# Substitutions in a nanobody against ribonuclease P protein

The target is the ribonuclease P protein component from a Xanthomonadales bacterium.

Target sequence: MPRDAGFPRIARITSAADYRQAFADGSRLSAARLSVRARLRVDSTDGARLGMAISKRNAKTAVLRNRIKRVLRDRFRHLRSQLPALDLVVQLRGPISMAQTPGLADEFTQLLARACRRLNLPYSEPALAATAADQSCKDAH

Starting nanobody, numbered sequentially along the chain: QVQLQESGGGLVQPGGSLRLSCAASGTSISNKMMGWYRQAPGKERELVASIYRNGSTNYAESVEGRFTISRDNVKNTLYLQMNSLKPEDTAMYYCRDYNYNSWGQGTQVTVSS

All structures and outcomes here are computed predictions, and none has been checked by measurement.

## M33I, Y52F and Y98F

What happens when M33I in CDR1 joins Y52F in CDR2 and Y98F in CDR3? The modelled interface improves, and all three are carried forward. Like the methionine before it, I33 rests against the target's L83, P84 and P122. Position 52 shifts from target Q82 and S124 to P122, Y123 and S124, while F98 keeps target L121 and P122 but leaves P84. Dropping two hydroxyls may suit this proline-rich surface, though no single substitution can take the credit.

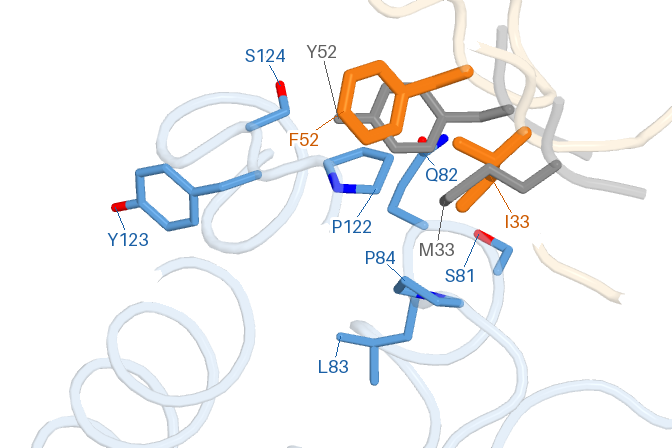
Y52F and M33I near target Q82, L83 and P122, with old side chains gray, new ones orange and target residues blue. Only one of the repeated predictions is pictured each time, with dashes for its possible hydrogen bonds; the text follows the consensus of the predictions, so the two can differ.

## K32P, N54R and N99D

How does the nanobody fare with one substitution in each loop: K32P, N54R and N99D? This candidate is superior by the score and becomes the best design so far. Position 32 has no lasting contact before or after, position 54 loses a faint one with target Q82, and D99 grazes only target S44, T45 and A85, part of the patch N99 brushed. These contacts do not explain the gain.

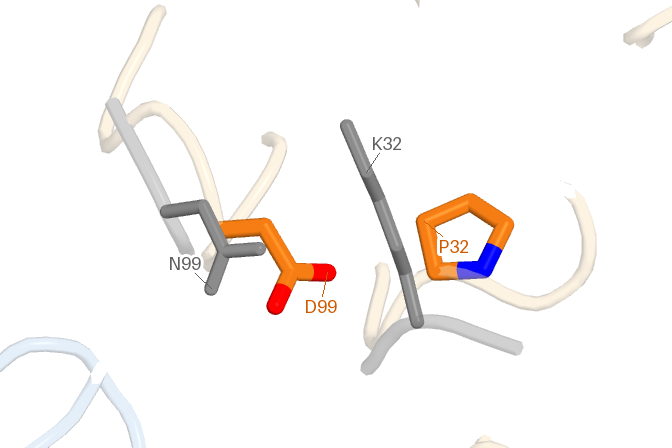
N99D and K32P, with the old binder laid onto the new pose and no target residue near enough to draw.

## F52L

Can leucine stand in for the ring at position 52? F52L is predicted to be harmful and is dropped. F52 lies against target P122, Y123 and S124, whereas L52 only skims P122, S124 and A127. Both are hydrophobic, so the ring's broad, flat face probably matters.

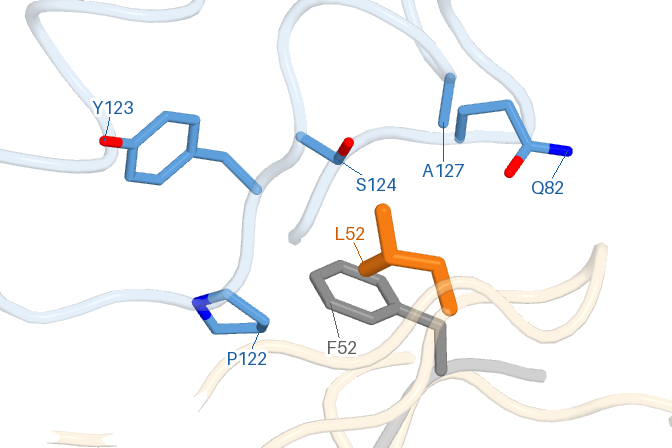
F52L beside target P122, Y123, S124 and A127.

## S50R, S56I and N58H

What do S50R, S56I and N58H do in CDR2? The modelled interface deteriorates sharply, and the set is discarded. Beforehand, S50 sits against target P122, N58 hydrogen-bonds to the backbone of target Y123, and S56 has no regular partner. The candidate cannot be placed reliably, so its contacts are unknown. Arginine may be too bulky for the space serine occupies.

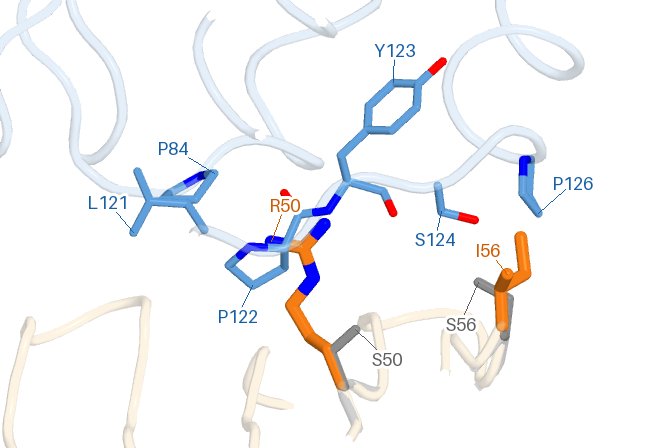
S50R and S56I laid onto the earlier pose, near target P122, Y123 and S124.

## I33E, R53Q and F98Y

How does the combination of I33E, R53Q and F98Y compare? It is far inferior by the score and is not kept. In the best design so far, I33 touches target Q82, L83 and P122, R53 bonds to the backbone of target S81, and F98 covers target P84, L121 and P122. No trustworthy arrangement emerges for the candidate. Burying glutamate's charge could be costly, but that effect is not isolated.

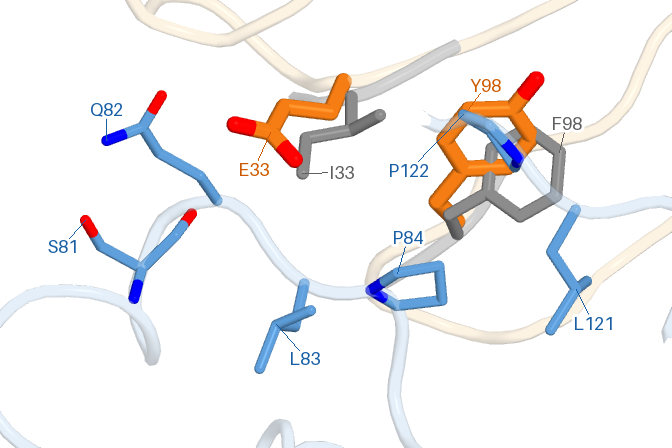
I33E and F98Y laid onto the earlier pose, near target L83, P84 and P122.

## S50T, Y100H and N101S

What comes of pairing S50T with Y100H and N101S in CDR3? The set is predicted to be harmful and is left behind. T50 preserves the contact with target P122, but H100 gives up tyrosine's packing against target T45 and merely brushes D43 and S44. Position 101 moves from target L40 to V42. The smaller CDR3 side chains may cost more than R53 gains from a new bond to the backbone of target L83.

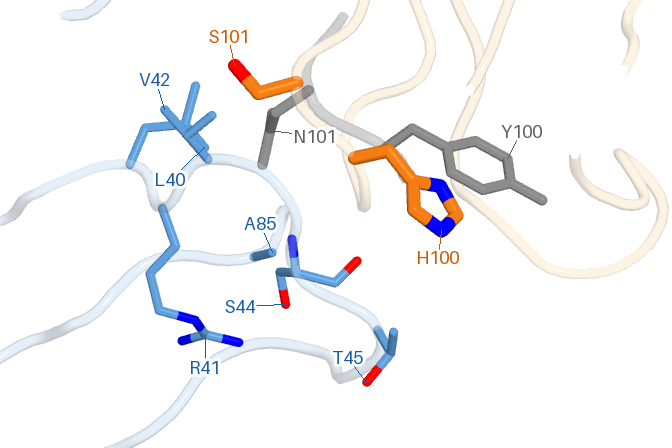
N101S and Y100H beside target L40, V42, S44 and T45.

## I33L, F98Y and D99K

What is the effect of I33L, F98Y and the charge reversal D99K? The modelled interface deteriorates greatly, so the best design so far stands. I33 and F98 normally meet the hydrophobic patch around target P122, while D99 hardly reaches the target. Without a dependable placement for the candidate, the effects of branching, hydroxyl and charge remain unexplained.

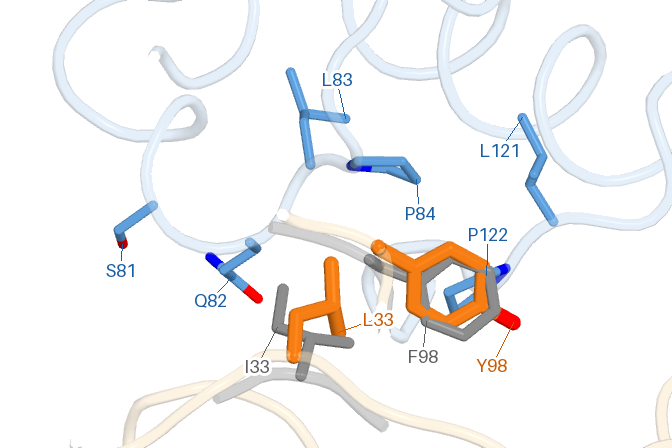
F98Y and I33L with target L83, P84, L121 and P122.

## S56N

Does exchanging serine for asparagine at position 56 of CDR2 matter? S56N is predicted to be helpful and is carried forward. Where serine had no consistent contact, N56 hydrogen-bonds to target S124, and R53 adds a backbone hydrogen bond to target Q82. The longer amide side chain plausibly spans a gap that serine cannot.

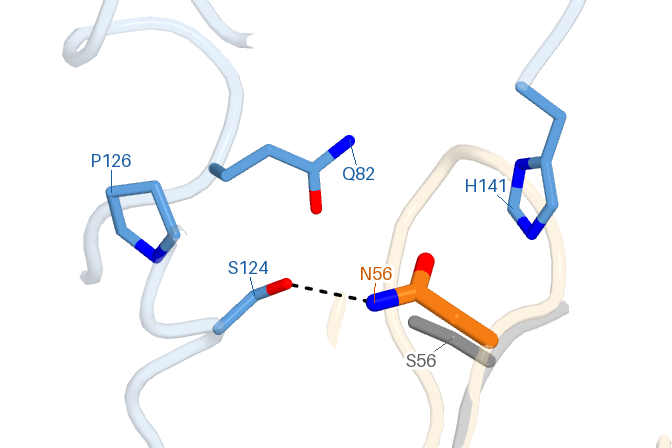
S56N near target Q82, S124 and P126.

## G55D, N56P and N58Y

What if CDR2 takes G55D, N56P and N58Y? The candidate is inferior by the score and is set aside. P56 loses the bond to target S124 and only grazes Q82, Y58 loses the bond to the backbone of target Y123, and position 55 stays out of contact. The missing hydrogen bonds are a likely cause, though replacing glycine and adding proline could also strain the loop.

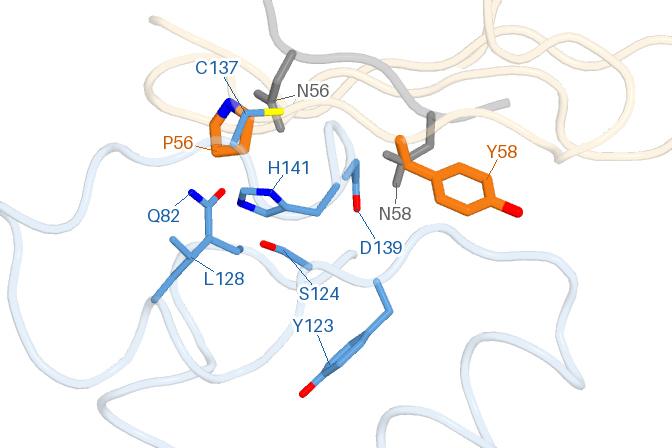
N56P and N58Y near target Q82, Y123 and S124.

## F98K

Can lysine serve at position 98 in CDR3? F98K is predicted to be very harmful, and phenylalanine stays. F98 nestles against target P84, L121 and P122 while its backbone bonds to that of target A85. With lysine, the nanobody finds no convincing position, suggesting that a flexible, charged chain is a poor match for this nonpolar patch.

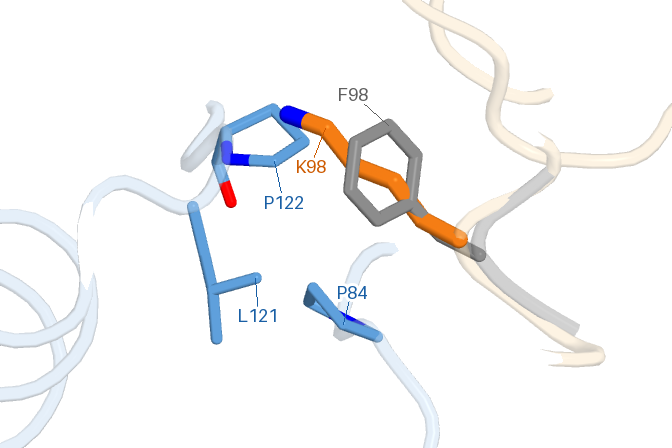
F98K laid onto the earlier pose, beside target P84, L121 and P122.

## F52D

How does position 52 respond to aspartate? F52D is far inferior by the score and is rejected. D52 leaves target P122, Y123 and S124 for Q82. Hydrogen bonds also vanish from binder R53, N56 and N101 to target Q82, S124 and A85, respectively. The ring may therefore help seat both CDR2 and CDR3 in a way a short, charged group cannot.

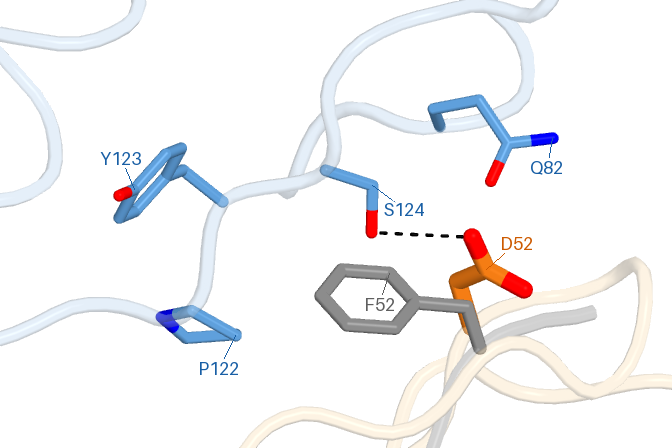
F52D among target Q82, P122, Y123 and S124.

## I33L, R96K and N101I

What follows from combining I33L with R96K and N101I in CDR3? The modelled interface deteriorates markedly, and none is retained. L33 trades target Q82 for P84 and P122, and K96 loses light contacts with target N120 and L121. I101 lies along target L40, R41 and V42, but lacks asparagine's bonds to the backbone of target R41 and A85.

Elsewhere, S50 parts from target P122, and R53 stops packing against target S81 while gaining a bond to the backbone of L83. Losing the amide at 101 is one plausible cost among several.

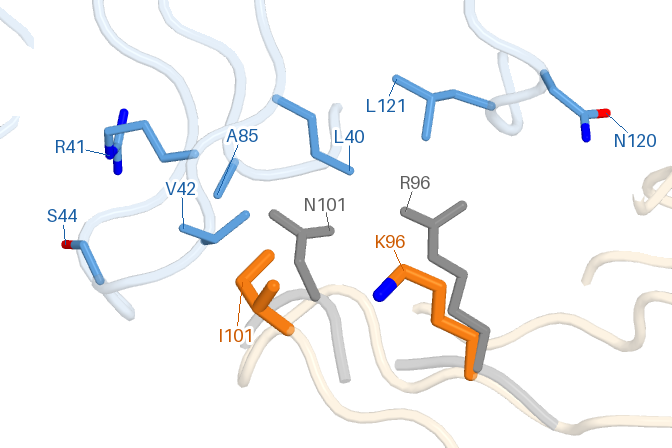
N101I and R96K near target L40, R41, A85 and N120.

## F52Y, N56P and R96P

Where do F52Y, N56P and R96P lead? They are predicted to be strongly harmful and are not adopted. The candidate's placement is too uncertain to read contacts from. Proline cannot reproduce N56's bond to target S124, and two new prolines might distort the loops. F52Y also adds a hydroxyl to the ring that meets target P122, so the cause is ambiguous.

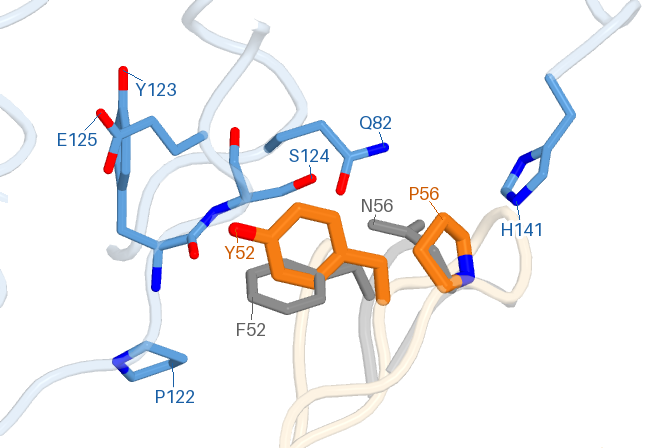
F52Y and N56P laid onto the earlier pose, near target P122, Y123 and S124.

## F52Y, N58L and R96Y

What about F52Y alongside N58L and R96Y? This candidate is greatly inferior by the score and is dropped. It has no reliable docked arrangement. Leucine cannot make N58's side-chain bond to the backbone of target Y123, and tyrosine may fit poorly where R96 skims target L40, N120 and L121. The starting nanobody docks with Y52, so that residue need not be to blame.

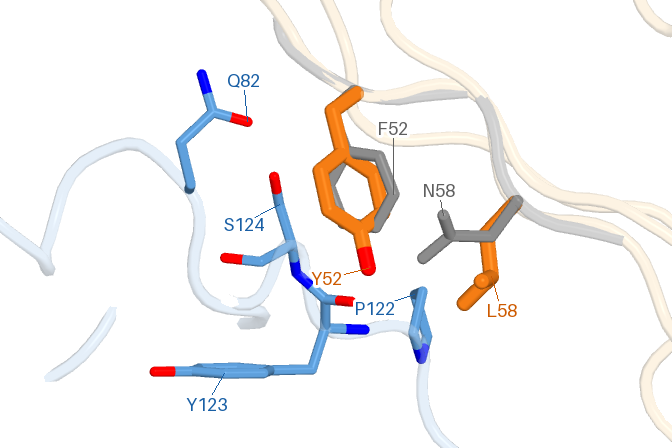
F52Y and N58L laid onto the earlier pose, near target Q82, P122 and Y123.

## I33Q, F52L and N58V

How do I33Q, F52L and N58V fare together? The modelled interface deteriorates, leaving the best design so far unchanged. Q33 keeps target Q82 and swaps packing against L83 for a bond to its backbone. L52 touches target Q82 and P122 but not Y123 or S124, and V58 forfeits the bond to target Y123. R54 gains packing against target Q82 as R53 loses it against S81. Reduced contact around target Y123 probably outweighs the gains.

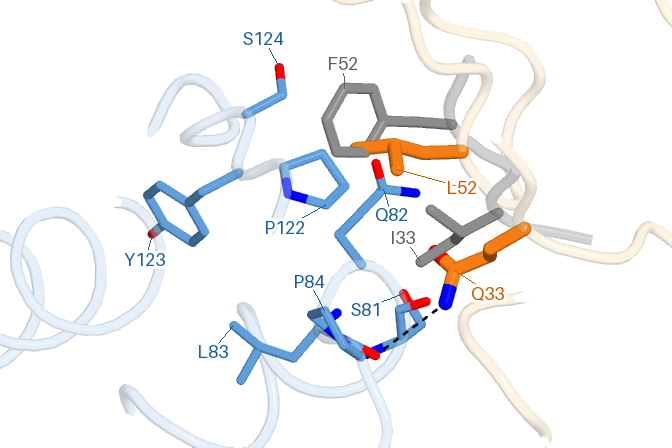
I33Q and F52L beside target Q82, L83 and P122.

## R53E, F98W and D99Y

What results from R53E, F98W and D99Y? The set is predicted to be highly harmful and is discarded. No credible complex emerges to show new contacts. R53E reverses the charge of a residue that bonds to target S81 and Q82, D99Y enlarges a peripheral one, and tryptophan may crowd the site F98 fills at target P84, L121 and P122. Any of these could contribute.

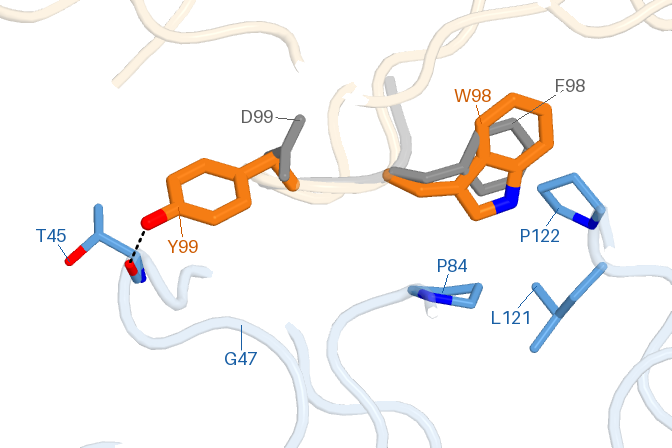
F98W and D99Y laid onto the earlier pose, near target T45, P84, L121 and P122.

## The design with K32P, M33I, Y52F, N54R, S56N, Y98F and N99D

The best design overall is: QVQLQESGGGLVQPGGSLRLSCAASGTSISNPIMGWYRQAPGKERELVASIFRRGNTNYAESVEGRFTISRDNVKNTLYLQMNSLKPEDTAMYYCRDFDYNSWGQGTQVTVSS

It is far superior to the starting nanobody by the score, and its interface is predicted with moderate confidence.

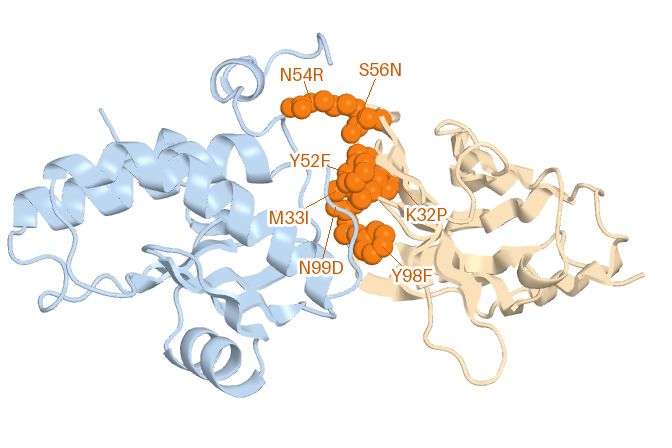
The whole final complex, with the target pale blue, the binder pale orange and side chains that differ from the start as orange spheres.

## What this target wants from a binder

The predictions favor a hydrophobic center over target L83, P84, L121 and P122. The clearest evidence supports phenylalanine at binder positions 52 and 98: as single substitutions, F52L is predicted to be harmful, and F52D and F98K much more so. I33, a small S50 and framework L47 complete this center, though their contributions are not isolated.

Around it, the predictions favor hydrogen bonds, often to the target's backbone. Asparagine at 56, reaching target S124, has direct support. N58 bonds to target Y123, N101 to target R41 and A85, and R53 to target S81 and Q82, but these are only varied in groups. Framework Y37 and R45 engage target N120, and Y100 rests on target T45.

The predictions argue most clearly against replacing either central ring with a charged residue. More tentatively, they disfavor bulk at 50, proline at 56, and giving up the amides at 58 and 101.